Student: A tyrosine flanked by acidic residues stands out in the site on this target, the FKBP-type PPIase domain of Finegoldia magna trigger factor.

The target is: NDTVSINFKGFVDDKAFDGGEAEDYELVLGSHTFIPGFEEQIVGHNAGDEFDVNVKFPEDYHEDSLKGKDAKFECKINSIKEKVLP

The starting antibody Fv is: VH: QVQLQQSGPGLVKPSQTLSLTCGISGDSVSRRYMAWNWLRQSPSRGLEWLGRTYYSDEWHNDYAVSMKSRITINPDTSRNQFSLQLNSVTPEDTAVYYCARSPSDLFFPQSVNFDVWGRGTLVTVSS VL: QSVLTQPPSASGTPGQRVTISCSGSSSNIRSNRVNWYQQVPGKPPKLLIYYSKSRASGVSDRFSGSKSGTSASLAISGLQSEDEADYYCEAFDQSLDSHVFGGGTKLTVL

The two are predicted to dock like this:
């Protein structure tokens, strides 16, 4: 249950979408808060790695412009911490 | 269309537990990618987020760090509502309490927008 | 003192443009999106701007938001008497594990 500091920028149809980016976001692996497929693609990467994550937004997603769309997130891991969850 | 109806007592004695309920119409407390929040507002502290509950394969809770030792938020799917319990209250807990809906996913970090609010419930903590 | 800093008051005359600033830090505004709320006395807050610059449904295009570095700004063009209200900025703070709000700006339309 590591905590990663991650930068990401999301693209749908090769265009960045509003709300799809963050810097220095603290992500707890195993937290159940991710869209399916995102967390799994981060596992195995190290601090400093830059990589793409490809996911599909669920058909029942809350944002109409993203429902069912394939997305690519350009990601960078800034740091990894081992943390005891509350 | 989505409406939040708050209920609960407006007066609580110090050291007791504050309990409020928020009923949901036009949506479901277990709706995927939505979270159900409690906030409060007072002249001395302004607006404060207290915590949330949401369903994603199982129930999850997130609580403000300052509140973790005293707060419990519970969903009730059979009544389509969610509750706030705040233990060991003091006069500093006097505030207008709001329930509010927000998205509950990571592509919009946990600092998501509160798009539907209840009307608010003034709770006074006094002997 | 609020984690996010807003001026306590702002004013303008009808038709003018007013901006309301919101200053934060690397643990909140820099890393996370900023939301803005309007609150008329006696009512709950109402979402105006989310994701720093997107307008909520039914919100006039006279309202706009922006973010740069650790600061955010709400602009109201074509100021109208019904814009008189309190305005709050909000963002998630990673060091506090909490949503944090500004202290509010009371906008007066002269």
């Amino acid at each position: 249950n590591d905590t990663v500091s991650i930068n990401f920028k999301g693209f749908v149809d090769d265009k960045a979408f509003d709300g799809g980016e963050a810097e220095d976001y603290e992500l707890v692996l195993g937290s159940h808060t991710f869209i399916p497929g995102f967390e799994e693609q981060i596992v195995g990467h190290n601090a400093g790695d830059e990589f793409d994550v490809n996911v599909k937004f669920p058909e029942d997603y809350h944002e109409d412009s993203l429902k069912g769309k394939d997305a690519k997130f350009e990601c960078k891991i800034n740091s990894i911490k081992e943390k005891v969850l509350p | 269309q989505v409406q939040l109806q708050q209920s609960g007592p407006g007066l609580v004695k110090p050291s007791q537990t504050l309990s409020l309920t928020c009923g949901i119409s036009g949506d479901s407390v277990s709706r995927r990618y939505m979270a159900w929040n409690w906030l409060r507002q007072s002249p001395s502290r302004g607006l404060e987020w207290l915590g949330r509950t949401y369903y994603s394969d199982e129930w999850h809770n997130d609580y403000a760090v300052s509140m973790k030792s005293r707060i419990t938020i519970n969903p009730d799917t059979s009544r389509n509502q969610f509750s706030l319990q705040l233990n060991s209250v003091t006069p500093e807990d006097t505030a207008v309490y709001y329930c509010a809906r927000s998205p509950s996913d990571l592509f919009f970090p946990q600092s998501v927008n509160f798009d539907v609010w209840g009307r608010g419930t003034l709770v006074t903590v006094s002997s | 003192q609020s984690v996010l800093t807003q001026p306590p008051s702002a004013s303008g005359t009808p038709g003018q443009r007013v901006t309301i600033s919101c200053s934060g830090s690397s643990s909140n505004i820099r890393s996370n999106r900023v939301n803005w709320y309007q609150q008329v006395p006696g009512k709950p807050p109402k979402l105006l701007i989310y994701y720093s610059k997107s307008r909520a449904s039914g919100v006039s295009d006279r309202f706009s938001g922006s973010k740069s570095g650790t600061s955010a700004s709400l602009a109201i063009s074509g100021l109208q008497s019904e814009d008189e209200a309190d305005y709050y900025c909000e963002a998630f703070d990673q060091s506090l594990d909490s949503h944090v709000f500004g202290g509010g700006t009371k906008l007066t339309v002269l």

How do they meet?

Tutor: Every structure and binding verdict here comes from computation rather than experiment. Binder residues carry H: or L:, target residues have no prefix, and numbering is sequential along each chain. That tyrosine, Tyr25, meets H:Pro109 of CDR-H3, while H:Phe107 rests among Ile35, Phe38, Phe57 and Phe73. The light chain forms salt bridges with Asp18 and Asp24. We compare each variant with the reference, the best design so far.

Student: Explain what tyrosine in place of H:Asp105 does to binding.

Tutor: It leaves predicted binding about unchanged. This CDR-H3 position grazes Thr33 and Tyr61 before and His32 after, so the ring finds little to hold. The start remains the reference.

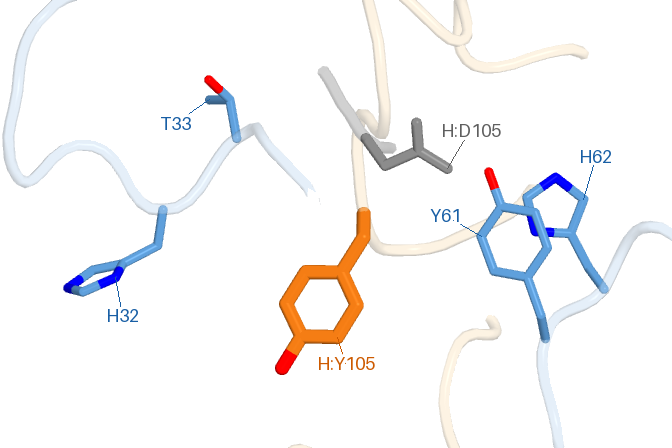
Tyrosine (orange) in place of H:Asp105 (gray), with target residues His32, Thr33, Tyr61 and His62 in blue. Each close-up shows one of several predicted models, with close polar atoms joined by dashes; the text follows the consensus of the predictions, so the two can differ.

Student: Does tyrosine in place of H:Phe107 strengthen, weaken or preserve binding?

Tutor: Preserves it, by this estimate. The ring keeps Ile35 but trades Phe38, Phe57 and Phe73 for Phe34, Pro58 and Tyr61, and its backbone hydrogen-bonds to that of Thr33. The exchange seems roughly even and is not kept.

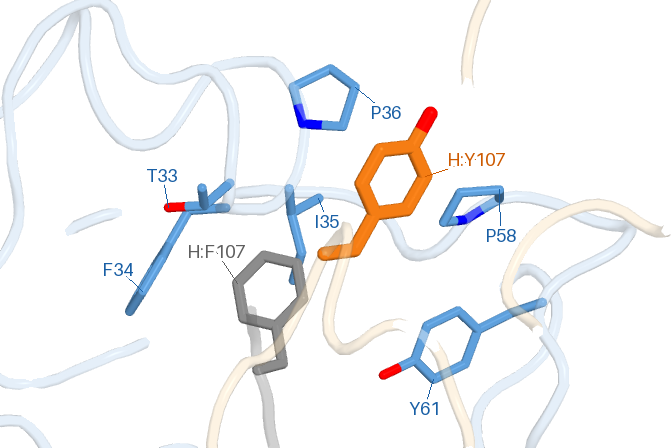
Tyrosine in place of H:Phe107 near Thr33, Phe34, Ile35 and Tyr61, with the old binder laid onto the new pose.

Student: Should serine in place of H:Pro103, with tyrosine in place of L:Arg30, bind worse?

Tutor: No, it is predicted to match the reference, which stays. Packing on His62 fades in CDR-H3, and CDR-L1 loses its salt bridge to Asp24. The pose shifts, bringing H:Leu106 against Phe8 and Phe73, which may compensate.

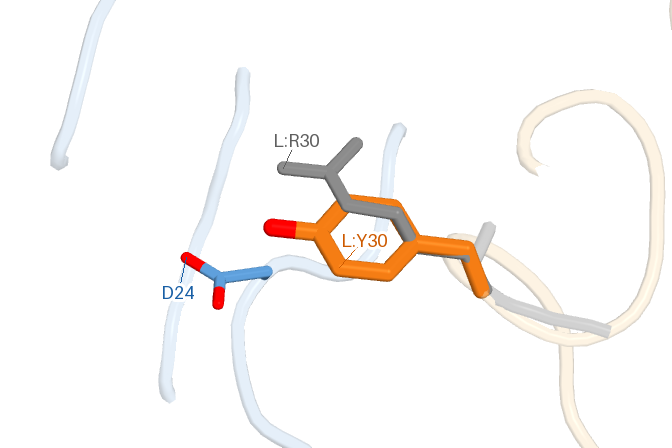
Tyrosine in place of L:Arg30 near Asp24, with the old binder laid onto the new pose.

Student: With isoleucine in place of H:Leu106, does binding go down?

Tutor: No, it stays level in the model, so leucine remains. Leucine skims Tyr25 and Thr33, and isoleucine skims Thr33 and Phe34 in a shifted pose. Neither hydrophobic side chain packs closely.

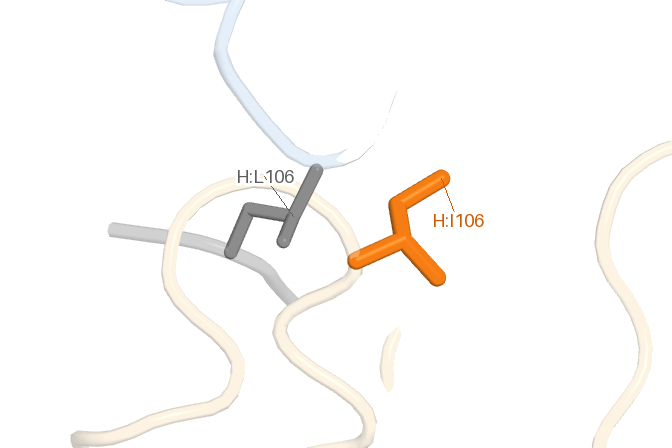
Isoleucine in place of H:Leu106, with the old binder laid onto the new pose and no target residue close enough to draw.

Student: Is binding better with phenylalanine in place of H:Met34?

Tutor: No, it is predicted to be about the same. Both side chains lie against His62 from CDR-H1, and the ring offers no evident advantage. Methionine stays.

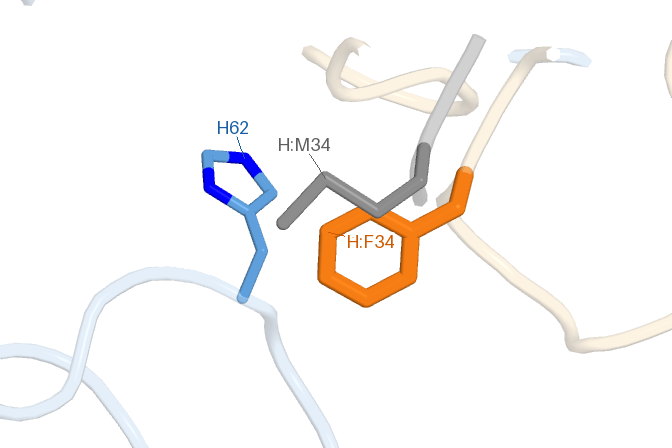
Phenylalanine in place of H:Met34, beside His62.

Student: Up, down or flat with alanine in place of L:Ser31?

Tutor: Flat, as computed. Either small CDR-L1 residue only brushes the stretch around Glu23 and Asp24, suggesting the hydroxyl matters little here. The start is still the reference.

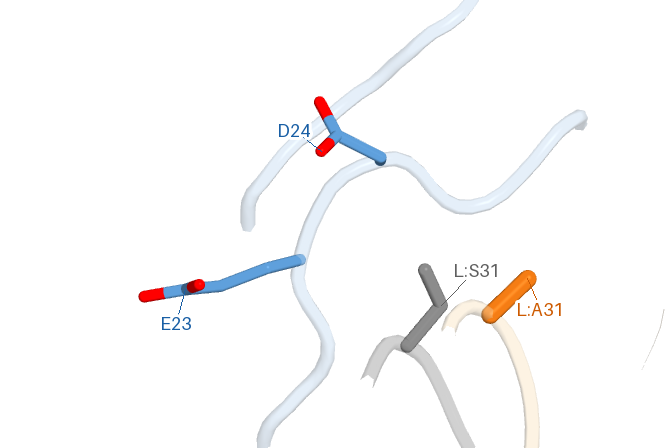
Alanine in place of L:Ser31, near Glu23 and Asp24.

Student: What does arginine in place of H:Pro109 do?

Tutor: It greatly enhances predicted binding, and this variant becomes the reference. Proline's packing on Tyr25 gives way to a salt bridge with Glu26 and a hydrogen bond to its backbone. The pose also shifts: H:Arg32 pairs with Asp60, H:Tyr33 meets Phe34, and H:Ser104 gains a backbone hydrogen bond to His62. A long, positive side chain plausibly suits this acidic strand, though releasing proline's backbone constraint may also help.

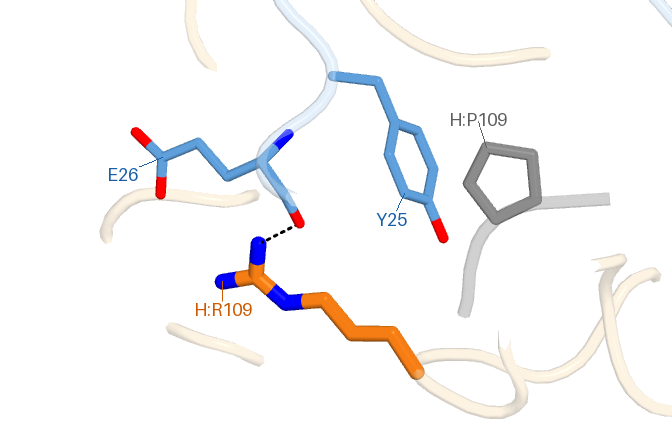
Arginine in place of H:Pro109 near Tyr25 and Glu26, with the old binder laid onto the new pose.

Student: What is your best estimate for histidine in place of H:Ser56?

Tutor: It is expected to preserve binding. In the current pose this CDR-H2 serine hardly reaches His32. Histidine leans on Phe34 without clear benefit and is not kept.

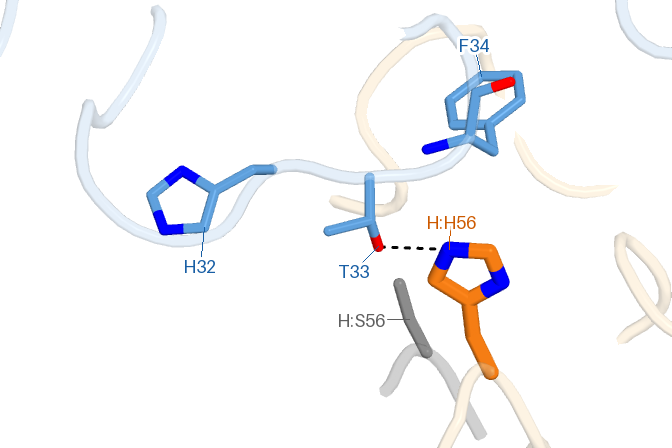
Histidine in place of H:Ser56, near His32, Thr33 and Phe34.

Student: Should tryptophan in place of H:Asp105 bind worse than the reference?

Tutor: Yes, far worse by prediction, so it is dropped. Aspartate lightly touches Tyr25 and Phe34, whereas tryptophan presses on Gly19 and Gly20 and hydrogen-bonds to the Gly19 backbone. Meanwhile L:Gln94 loses its hydrogen bond to the Asp24 backbone. Since tyrosine is tolerated in the earlier pose, the cost may reflect tryptophan's greater bulk or the changed surroundings.

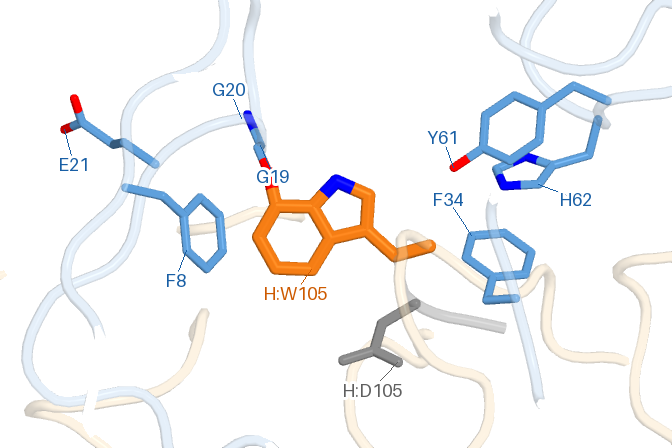
Tryptophan in place of H:Asp105, near Gly19, Gly20, Glu21 and Phe34.

Student: Does binding go down with leucine in place of H:Ser104 and phenylalanine in place of H:Leu106?

Tutor: No, predicted binding goes up, and both are carried forward. H:Leu104 keeps the backbone hydrogen bond to His62 but leaves Phe34. H:Phe106 retains the leucine's current contacts with Ile35, Phe57 and Phe73, and exchanges Phe34 for Phe8 and Tyr61. A ring may fill this aromatic pocket better, but neither substitution can be credited alone.

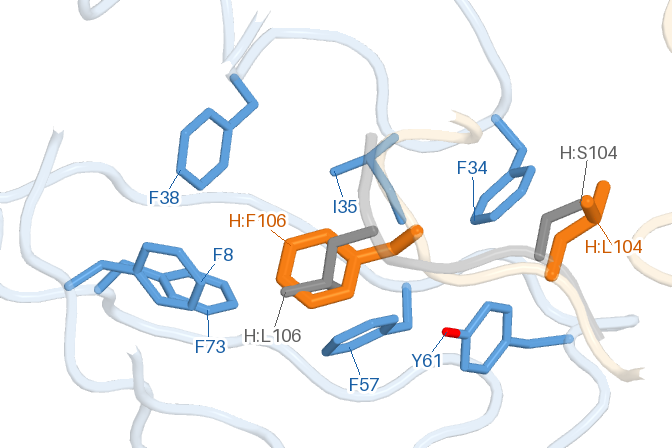
Leucine in place of H:Ser104 and phenylalanine in place of H:Leu106, with Phe8, Ile35, Phe57, Tyr61 and Phe73.

Student: Does proline in place of H:Tyr33 bind better?

Tutor: No, about the same in the model, so tyrosine stays. This CDR-H1 position gives up Pro58, Asp60 and Tyr61, keeps His62 and picks up Phe34. New contacts elsewhere, including H:Val112 on His62, may offset the loss.

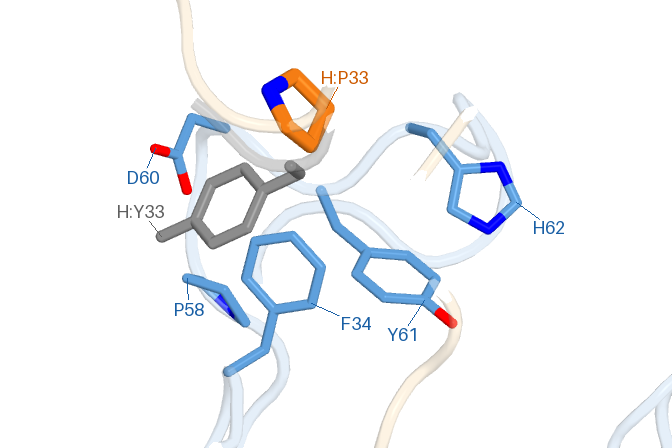
Proline in place of H:Tyr33, with Phe34, Pro58, Asp60, Tyr61 and His62.

Student: Up, down or flat with alanine in place of H:Gln110?

Tutor: Up, by prediction, making this the reference. Both CDR-H3 residues merely graze Tyr25. L:Asn32 now settles against Tyr25, while L:Ser31 loses a hydrogen bond to the Asp24 backbone. A smaller side chain may make room, but the contacts do not clearly explain the gain.

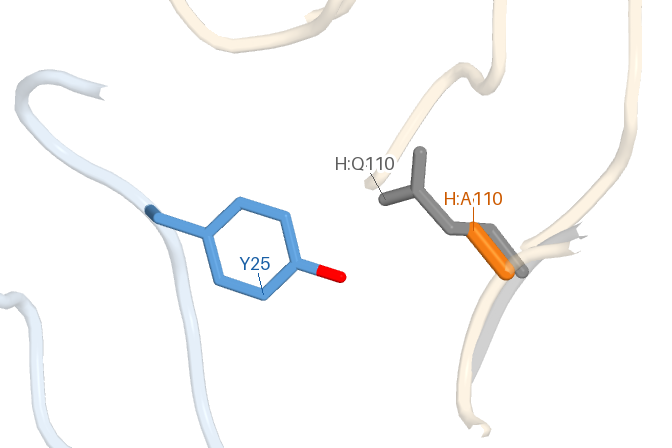
Alanine in place of H:Gln110, near Tyr25.

Student: Explain the effect of lysine in place of L:Tyr51.

Tutor: It severely impairs predicted binding and is discarded. Both CDR-L2 residues contact Asp18 and Gly19, and lysine even adds a salt bridge to Glu63. However, H:Phe106 loses its Gly20 contact and its backbone hydrogen bond with Ile35. Perhaps the flat ring steadies the interface in a way flexible lysine cannot.

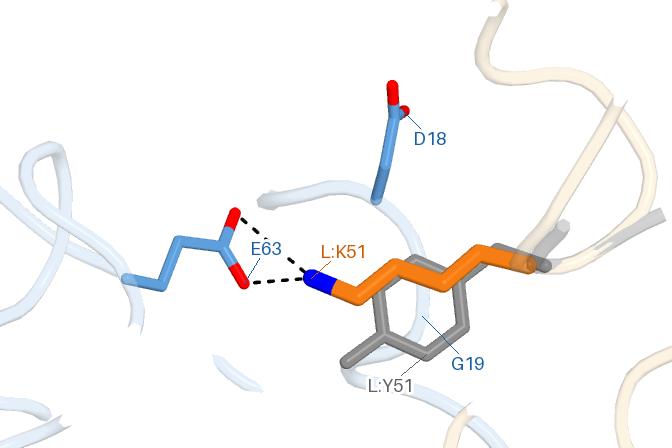
Lysine in place of L:Tyr51, with Asp18, Gly19 and Glu63.

Student: Does methionine in place of H:Phe107, with valine in place of L:Arg30, strengthen, weaken or preserve binding?

Tutor: Weakens it, by this estimate, so neither is kept. Methionine holds Phe8, Tyr25 and Phe38 and adds a backbone hydrogen bond to Tyr25, but loses Leu27 and Phe34. Valine cannot make arginine's salt bridges to Glu23 and Asp24. Either loss, or both, could be responsible.

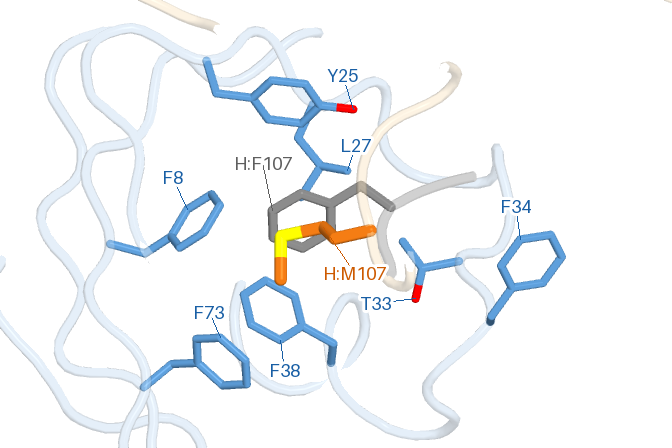
Methionine in place of H:Phe107, among Phe8, Tyr25, Leu27, Phe34 and Phe38.

Student: Should arginine in place of L:Ser31 bind worse?

Tutor: Yes, it is predicted to be worse than the reference. Serine skims the stretch from Ala22 to Tyr25, while arginine lies against Asp24 without forming a salt bridge. L:Asn32 leaves Tyr25, and H:Phe106 loses its hydrogen bond with Ile35. As alanine is tolerated earlier, size may be the problem.

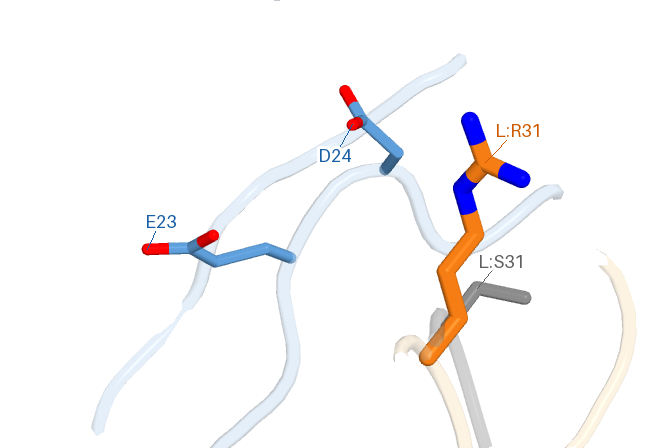
Arginine in place of L:Ser31, near Glu23 and Asp24.

Student: Which design is best overall?

Tutor: The one combining H:Leu104, H:Phe106, H:Arg109 and H:Ala110, all in CDR-H3. It is predicted to bind far better than the start, with a confidently modelled interface.

Its sequence is: VH: QVQLQQSGPGLVKPSQTLSLTCGISGDSVSRRYMAWNWLRQSPSRGLEWLGRTYYSDEWHNDYAVSMKSRITINPDTSRNQFSLQLNSVTPEDTAVYYCARSPLDFFFRASVNFDVWGRGTLVTVSS VL: QSVLTQPPSASGTPGQRVTISCSGSSSNIRSNRVNWYQQVPGKPPKLLIYYSKSRASGVSDRFSGSKSGTSASLAISGLQSEDEADYYCEAFDQSLDSHVFGGGTKLTVL

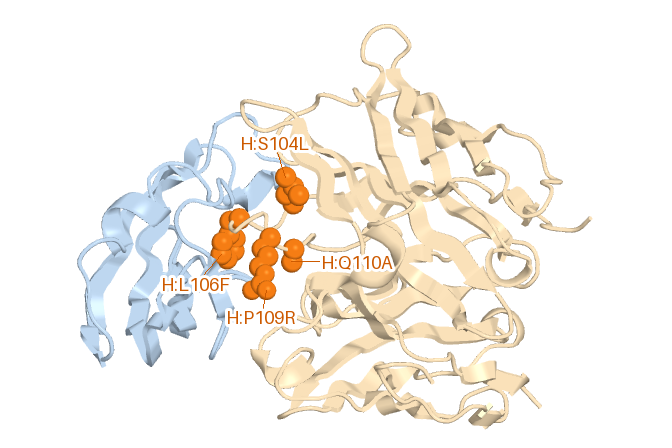
The final complex, with the target pale blue, the binder pale orange and side chains that differ from the start as orange spheres.

Student: What does this target want from a binder?

Tutor: The predictions favor an aromatic CDR-H3 in the hydrophobic pocket: H:Phe106 against Phe8, Ile35, Phe57 and Phe73, H:Phe107 against Tyr25, Leu27, Phe34 and Phe38, and H:Phe108 beside Thr33 and Phe34. H:Leu104 adds a backbone hydrogen bond to His62.

Around the acidic rim they favor arginines that reach a partner, above all H:Arg109 with Glu26, alongside H:Arg32 with Asp60 and L:Arg30 with Glu23 and Asp24. They also favor the ring of L:Tyr51 over Asp18 and Gly19, and small residues like H:Ala110 and L:Ser31.

They disfavor tryptophan in place of H:Asp105, and giving up H:Phe107 and L:Arg30 together. Positive charge alone is not enough: lysine in place of L:Tyr51 and arginine in place of L:Ser31 both reach acidic residues, yet both lower predicted binding.